# Mutating an antibody Fv against a Cohnella DUF3906 protein

An arginine on a strand is the most distinctive residue of this site, which also takes in neighbouring strand positions, a few loop residues and an acidic stretch of helix. The target is a DUF3906 family protein from Cohnella, possibly just one domain of it.

Target sequence: MFLYKLEVALEDKTVFMIVMGDSDEEVMNEAESHLSKYFVVPPKVREIVLVEKKRANKGAAYVLDRD

Starting Fv: VH: QVQLQESGPGLVKPSETLSLTCTVSGGSISSRSWTWIRQPPGKGLEWIGYIDDDGDTKYNPSLKSRVTISVDTSKSQFSLKLSSVTAADTAVYYCATEGEDDGYVQPLIGVWGHGTTVTVSS VL: DIQMTQSPSSVSASVGDRVTITCRASQGIYTSLAWYQQKPGKAPKLLIYAAKKLQSGVPSRFSGSGSGTDFTLTISSLQPEDFATYYCQQSFYKVITFGQGTKVEIK

All structures and binding effects here were inferred by computation, not observed. Numbering is sequential along each chain, with no antibody scheme applied. Each variant was made from, and compared with, the parent sequence, meaning the best design up to that point.

## 1. Heavy Ser33Trp/Gly103Tyr

Heavy Ser33 in CDR-H1 grazed target Arg55, and heavy Gly103 in CDR-H3 grazed target Glu52. Predicted engagement of the target waned, and the parent stayed. No reliable pose emerged. Large aromatics may have crowded these small positions, though neither mutation was tested alone.

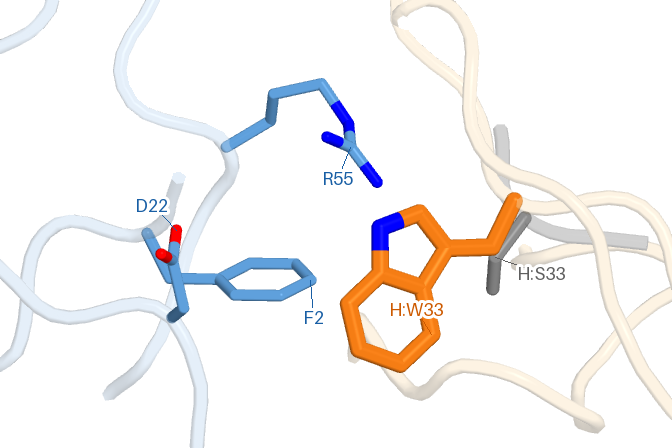
Heavy Ser33Trp near target Phe2, Asp22 and Arg55, with the old side chain gray, the new one orange and target residues blue. Each close-up shows one of several predicted models, with close polar atoms joined by dashes; the text counts only contacts that most of the models share.

## 2. Light Phe92Leu

Light Phe92 in CDR-L3 lay against target Asp24, Glu25 and Met28, with a main-chain hydrogen bond to Glu25. Under this mutation, predicted binding was far worse, and it was dropped. The model could not place the Fv confidently. Leucine is hydrophobic too, but probably covered the helix less well than a flat ring.

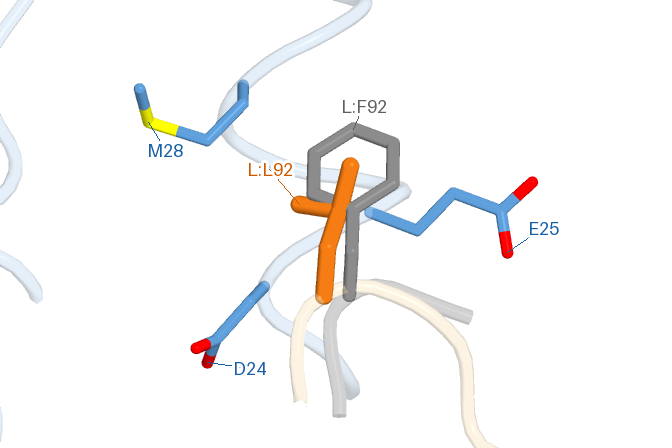
Light Phe92Leu with target Asp24, Glu25 and Met28.

## 3. Heavy Asp101Leu/light Phe92Leu

Here the same replacement of the helix-facing ring came with a mutation at heavy Asp101, which only brushed target Lys54. The variant showed greatly reduced predicted binding and was discarded. Again there was no trustworthy pose. Phe92Leu alone had done similar damage, so Asp101Leu evidently offered no rescue.

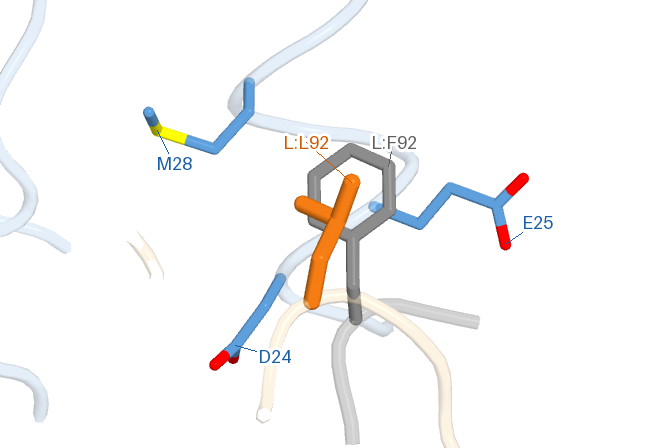
Light Phe92Leu beside target Asp24, Glu25 and Met28.

## 4. Light Tyr30Glu/Ser32Tyr

In CDR-L1, light Tyr30 rested on target Met28 and Ile48, while light Ser32 sat against target Asp24 and hydrogen-bonded to it. The computed verdict was that the pair weakened binding sharply, so the parent stood. The pose was unresolved. Charge against a hydrophobic patch and bulk in a snug polar spot were both plausible causes.

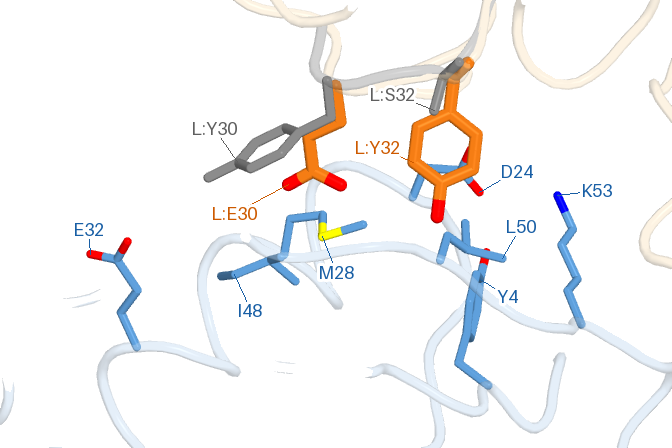
Light Tyr30Glu/Ser32Tyr laid onto the earlier design's pose, with target residues including Asp24, Met28 and Ile48.

## 5. Heavy Lys58Asn

Heavy Lys58 in CDR-H2 had no stable contact with the target. Predicted engagement intensified, and this became the parent sequence. The asparagine made no stable contact either, so the contacts did not explain the gain.

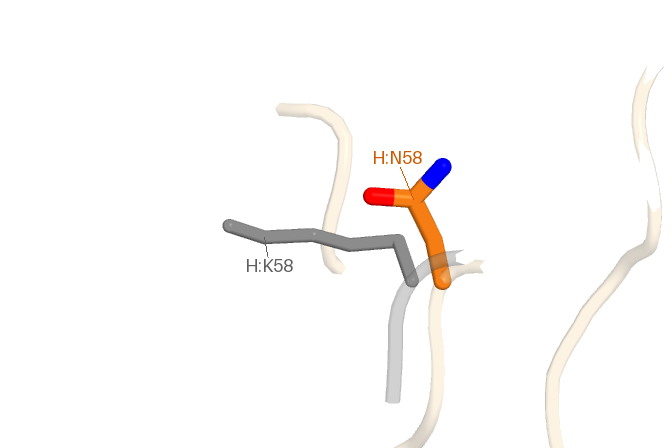
Heavy Lys58Asn, with no target residue close enough to draw.

## 6. Light Tyr30Trp

In the new parent, light Tyr30 leaned on target Met28. With tryptophan there, modelled binding was worse, and tyrosine was kept. The larger ring reached both Met28 and Ile48, so the loss had no obvious cause, but touching more hydrophobic surface was not enough.

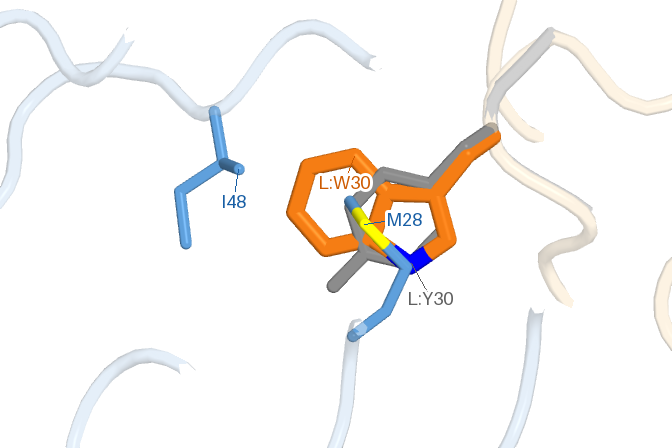
Light Tyr30Trp with target Met28 and Ile48.

## 7. Heavy Leu108His/light Tyr93Ser

Heavy Leu108 in CDR-H3 had no lasting target contact, while light Tyr93 lay against target Glu25. The variant showed improved predicted binding, and both mutations were carried forward. His108 made no lasting contact in this model, and Ser93 only skimmed Glu25. Heavy Val105 also left target Glu52, and heavy Gln106 lost a backbone hydrogen bond to target Lys53. The gain was unexplained, but the ring at light 93 appeared dispensable.

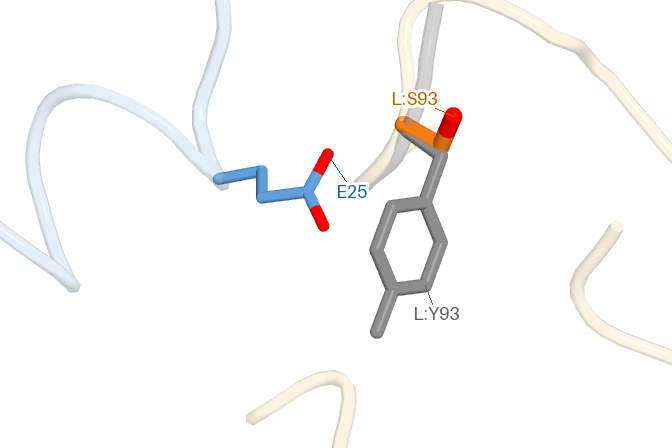
Light Tyr93Ser with target Glu25.

## 8. Heavy Arg32Trp/Glu98Tyr

Heavy Arg32 was marginally in touch with target Arg55, whereas heavy Glu98 in CDR-H3 formed a salt bridge with it. The prediction was that these mutations weakened binding severely, and they were rejected. Trp32 remained marginal, Tyr98 just reached target Phe2, and heavy Asp52 lost its own bridge to Arg55. Heavy Tyr104 gained packing on target Lys54, but that probably could not repay the lost charge pairing.

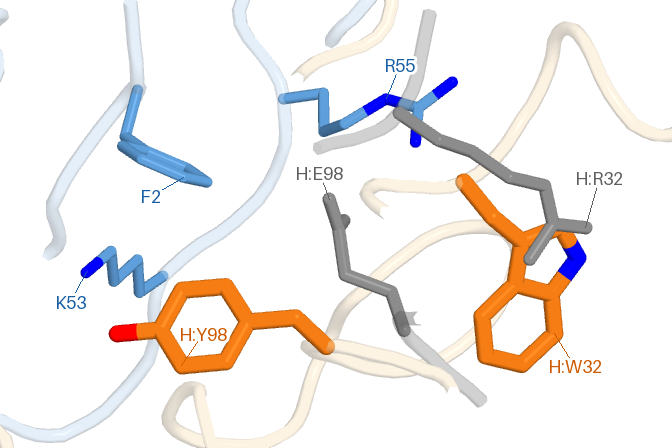
Heavy Arg32Trp/Glu98Tyr with target Phe2, Lys53 and Arg55.

## 9. Heavy Pro107Gly/light Ser91Asp

Heavy Pro107 lightly touched target Lys53, as light Ser91 did target Asp24. Computed engagement intensified, making this the parent sequence. Gly107 had no steady contact and Asp91 stayed peripheral, but heavy Tyr104 now packed against target Lys54 and Tyr62. Glycine may have let CDR-H3 settle differently, although the credit could not be divided between the mutations.

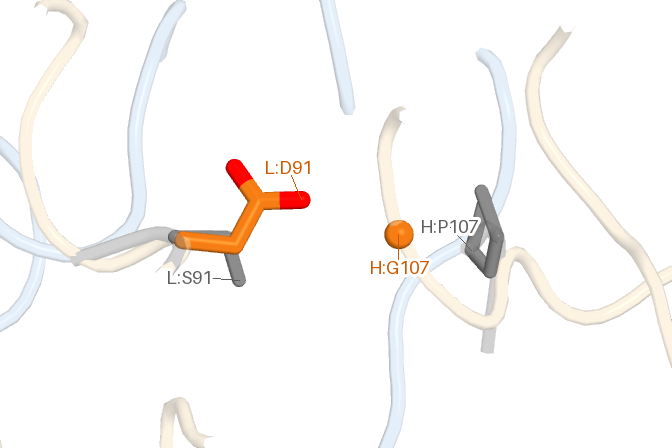
Heavy Pro107Gly/light Ser91Asp, with the old binder laid onto the new pose and no target residue close enough to draw.

## 10. Light Lys94Glu

Light Lys94 in CDR-L3 lay along target Asp22 and Ser23. Under Lys94Glu, predicted binding was worse, so lysine stayed. Glutamate kept only the Ser23 contact, and CDR-H3 contacts shifted, with heavy Tyr104 leaving target Glu52 and Tyr62. Another negative charge probably suited this acidic stretch poorly.

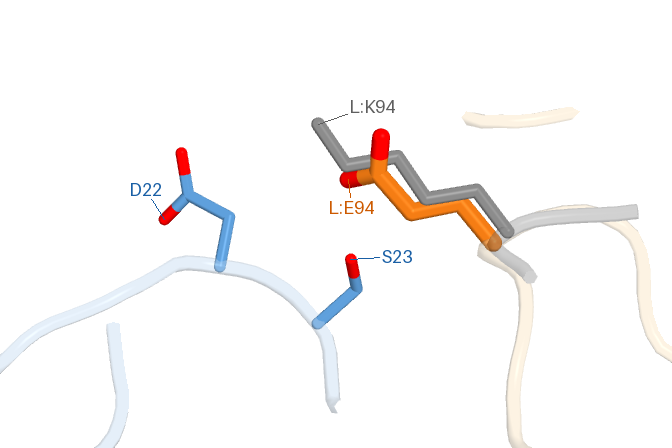
Light Lys94Glu with target Asp22 and Ser23.

## 11. Light Lys53Trp

Light Lys53 in CDR-L2 hydrogen-bonded to the backbone of target Val51. The variant showed essentially unchanged predicted binding and was not adopted. Tryptophan found no steady contact. Heavy Tyr104 and Gln106 gained backbone hydrogen bonds to target Lys53, while Tyr104 left target Lys54 and Tyr62. The light-chain hydrogen bond therefore looked expendable, or was compensated.

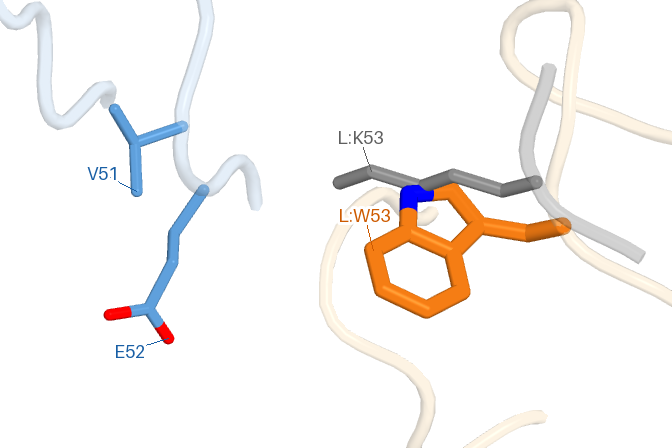
Light Lys53Trp with target Val51 and Glu52.

## 12. Light Tyr30Arg

This mutation again replaced the light-chain ring resting on target Met28. By the model's estimate it weakened binding, and the parent was retained. Arginine still packed there and added a hydrogen bond to the target Ile48 backbone, but CDR-H3 lost contact with target Phe2 and Tyr62. Together with the tryptophan result, this suggested that tyrosine's particular shape mattered more than extra contacts.

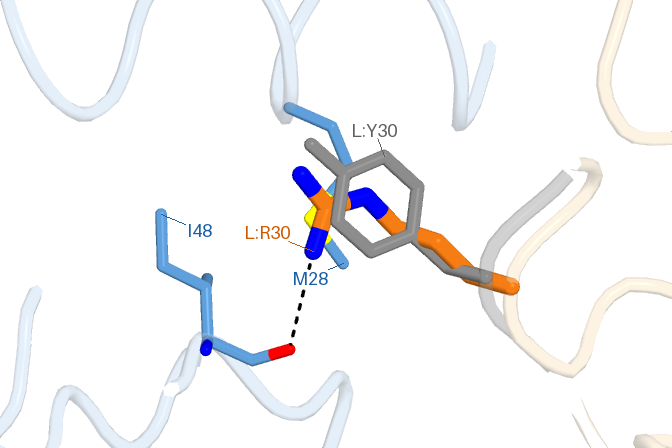
Light Tyr30Arg with target Met28 and Ile48.

## 13. Light Phe92Leu

This mutation returned on the current parent, where light Phe92 still covered target Asp24, Glu25 and Met28. Predicted engagement waned, and phenylalanine stayed. This time there was a pose to inspect: leucine packed on Asp24 and Glu25 and made backbone hydrogen bonds to them, but missed Met28. The ring's reach to that methionine was the likely difference, though CDR-H3 contacts shifted too.

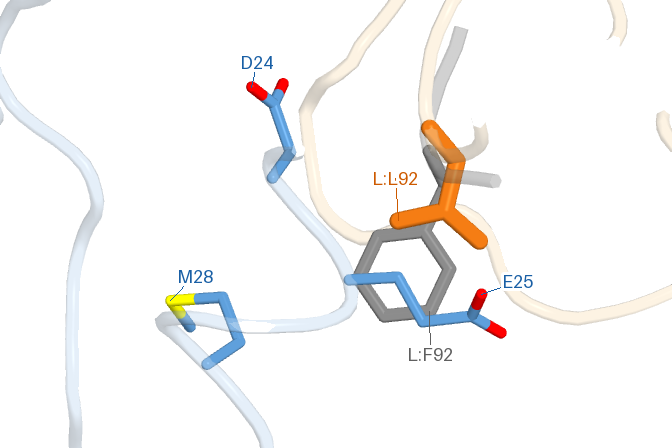
Light Phe92Leu against target Asp24, Glu25 and Met28.

## 14. Heavy Asp53Lys

Heavy Asp53 in CDR-H2 packed against target Arg55, formed a salt bridge with it, and hydrogen-bonded to the target Met1 backbone. Under the charge reversal, computed binding was worse, and it was not kept. Lysine merely brushed target Asn57, and heavy Asp52 also lost its bridge to Arg55. New hydrogen bonds from heavy Ser31 and Ser33 apparently could not replace the acids' hold on the arginine.

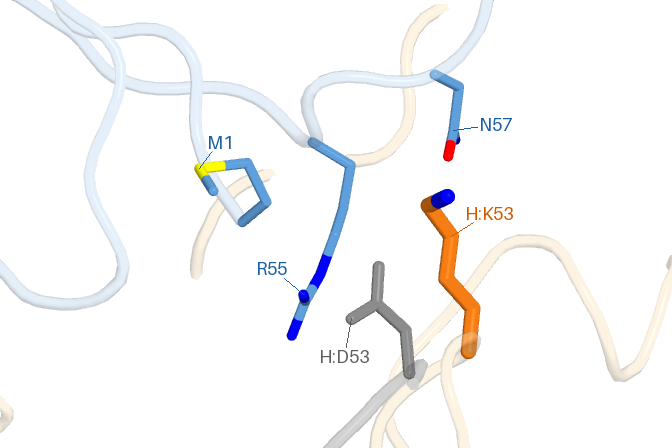
Heavy Asp53Lys with target Met1, Arg55 and Asn57.

## 15. Heavy Asp53Asn/Glu98Met

Heavy Asp53 and Glu98, both salt-bridged to target Arg55, were replaced with neutral residues. The variant showed much weaker predicted binding and was set aside. Asn53 hydrogen-bonded to target Asn57, Met98 offered Arg55 only a backbone hydrogen bond, and the heavy Asp52 bridge disappeared as well. Neutral polar contacts seemed a poor substitute for charge here.

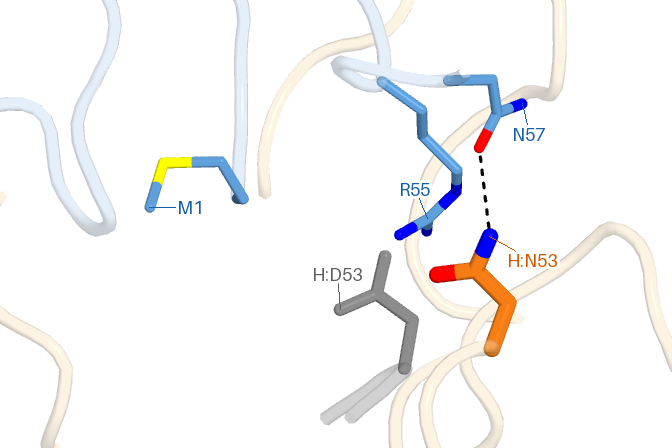
Heavy Asp53Asn with target Met1, Arg55 and Asn57.

## 16. Heavy Asp52Gly/light Ser93Arg

Heavy Asp52 bridged to target Arg55 but sat near the like-charged target Asp22, and light Ser93 hardly touched target Glu25. The pair was predicted to weaken binding, so the parent remained. Arg93 packed against Glu25 and formed a salt bridge, but Gly52 made no contact, and heavy Asp53 lost hold of target Arg55 and Met1. Disrupting the acidic cluster probably outweighed both the new bridge and any relief from repulsion.

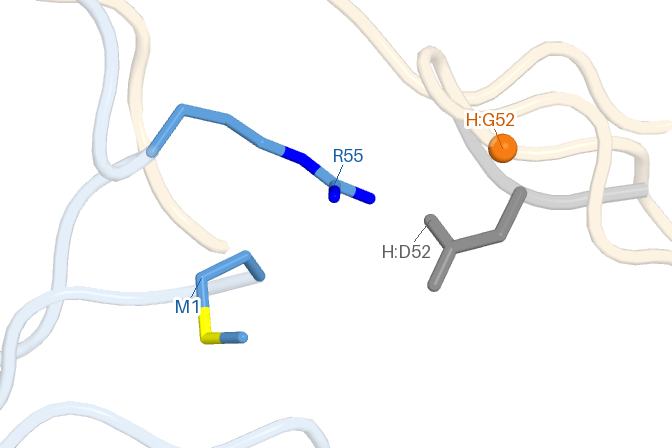
Heavy Asp52Gly with target Met1 and Arg55.

## 17. Heavy Glu98Val/Tyr104Ser

Heavy Glu98 paired with target Arg55, and heavy Tyr104 spread across target Glu52, Lys54 and Tyr62. Modelled engagement waned steeply, and neither mutation was kept. Val98 had no steady contact, Ser104 only grazed target Glu52 and Lys53, and heavy Asp52 lost its bridge. Light Lys94 gained a salt bridge to target Asp22, apparently too little to offset losing an acid and a ring together.

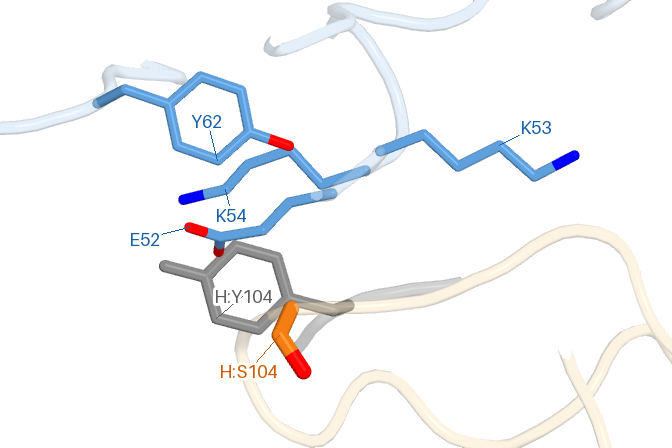
Heavy Tyr104Ser with target Glu52, Lys53, Lys54 and Tyr62.

## 18. Heavy Val105Trp

Heavy Val105 nestled against target Phe2, Lys53 and Lys54, with a main-chain hydrogen bond to Lys53. Under Val105Trp, predicted binding was about the same, and the parent was kept. Tryptophan lay along target Leu50 through Lys53, and heavy Tyr104 and Gln106 gained backbone hydrogen bonds to Lys53. Meanwhile Tyr104 left target Lys54 and Tyr62, and heavy His108 left target Phe2. It looked like an even trade.

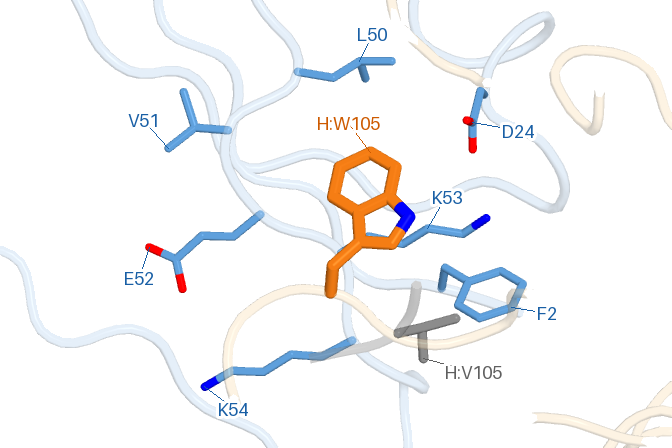
Heavy Val105Trp with target residues including Phe2 and Leu50 through Lys54.

## The resulting design and what the target wants

The best design was variant 9, carrying heavy Lys58Asn/Pro107Gly/Leu108His and light Ser91Asp/Tyr93Ser. Its predicted binding was far better than the starting design's, and its interface was modelled with confidence.

Final Fv: VH: QVQLQESGPGLVKPSETLSLTCTVSGGSISSRSWTWIRQPPGKGLEWIGYIDDDGDTNYNPSLKSRVTISVDTSKSQFSLKLSSVTAADTAVYYCATEGEDDGYVQGHIGVWGHGTTVTVSS VL: DIQMTQSPSSVSASVGDRVTITCRASQGIYTSLAWYQQKPGKAPKLLIYAAKKLQSGVPSRFSGSGSGTDFTLTISSLQPEDFATYYCQQDFSKVITFGQGTKVEIK

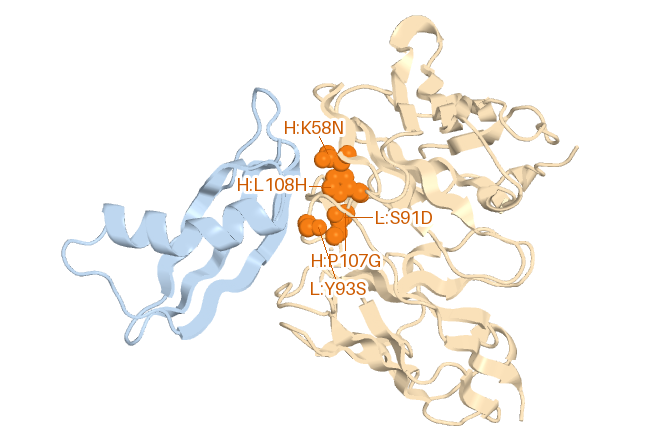
The whole final complex, with the target pale blue, the binder pale orange and side chains that differ from the start as orange spheres.

The predictions favored acids at heavy 52, 53 and 98 around target Arg55. Every variant that removed one fared worse and disturbed a neighbouring salt bridge, though only position 53 was mutated alone.

On the target helix, they favored phenylalanine at light 92 and tyrosine at light 30, both covering Met28. Light Ser32 supplied a small hydrogen-bonding partner for target Asp24, and lysine suited light 94 beside target Asp22. Along the target strand, the favored arrangement had the heavy Tyr104 ring over Glu52, Lys54 and Tyr62, with a hydrophobic residue at heavy 105, where valine and tryptophan did about equally well. Ser32 and Tyr104 were only changed in pairs, so their importance was less certain.

The predictions argued against neutralizing or reversing the acidic cluster, shrinking light Phe92, putting tryptophan or a charge at light 30, and placing an acid at light 94. The predicted gains came from mutations at or beyond the edge of the interface that left the central side chains in place.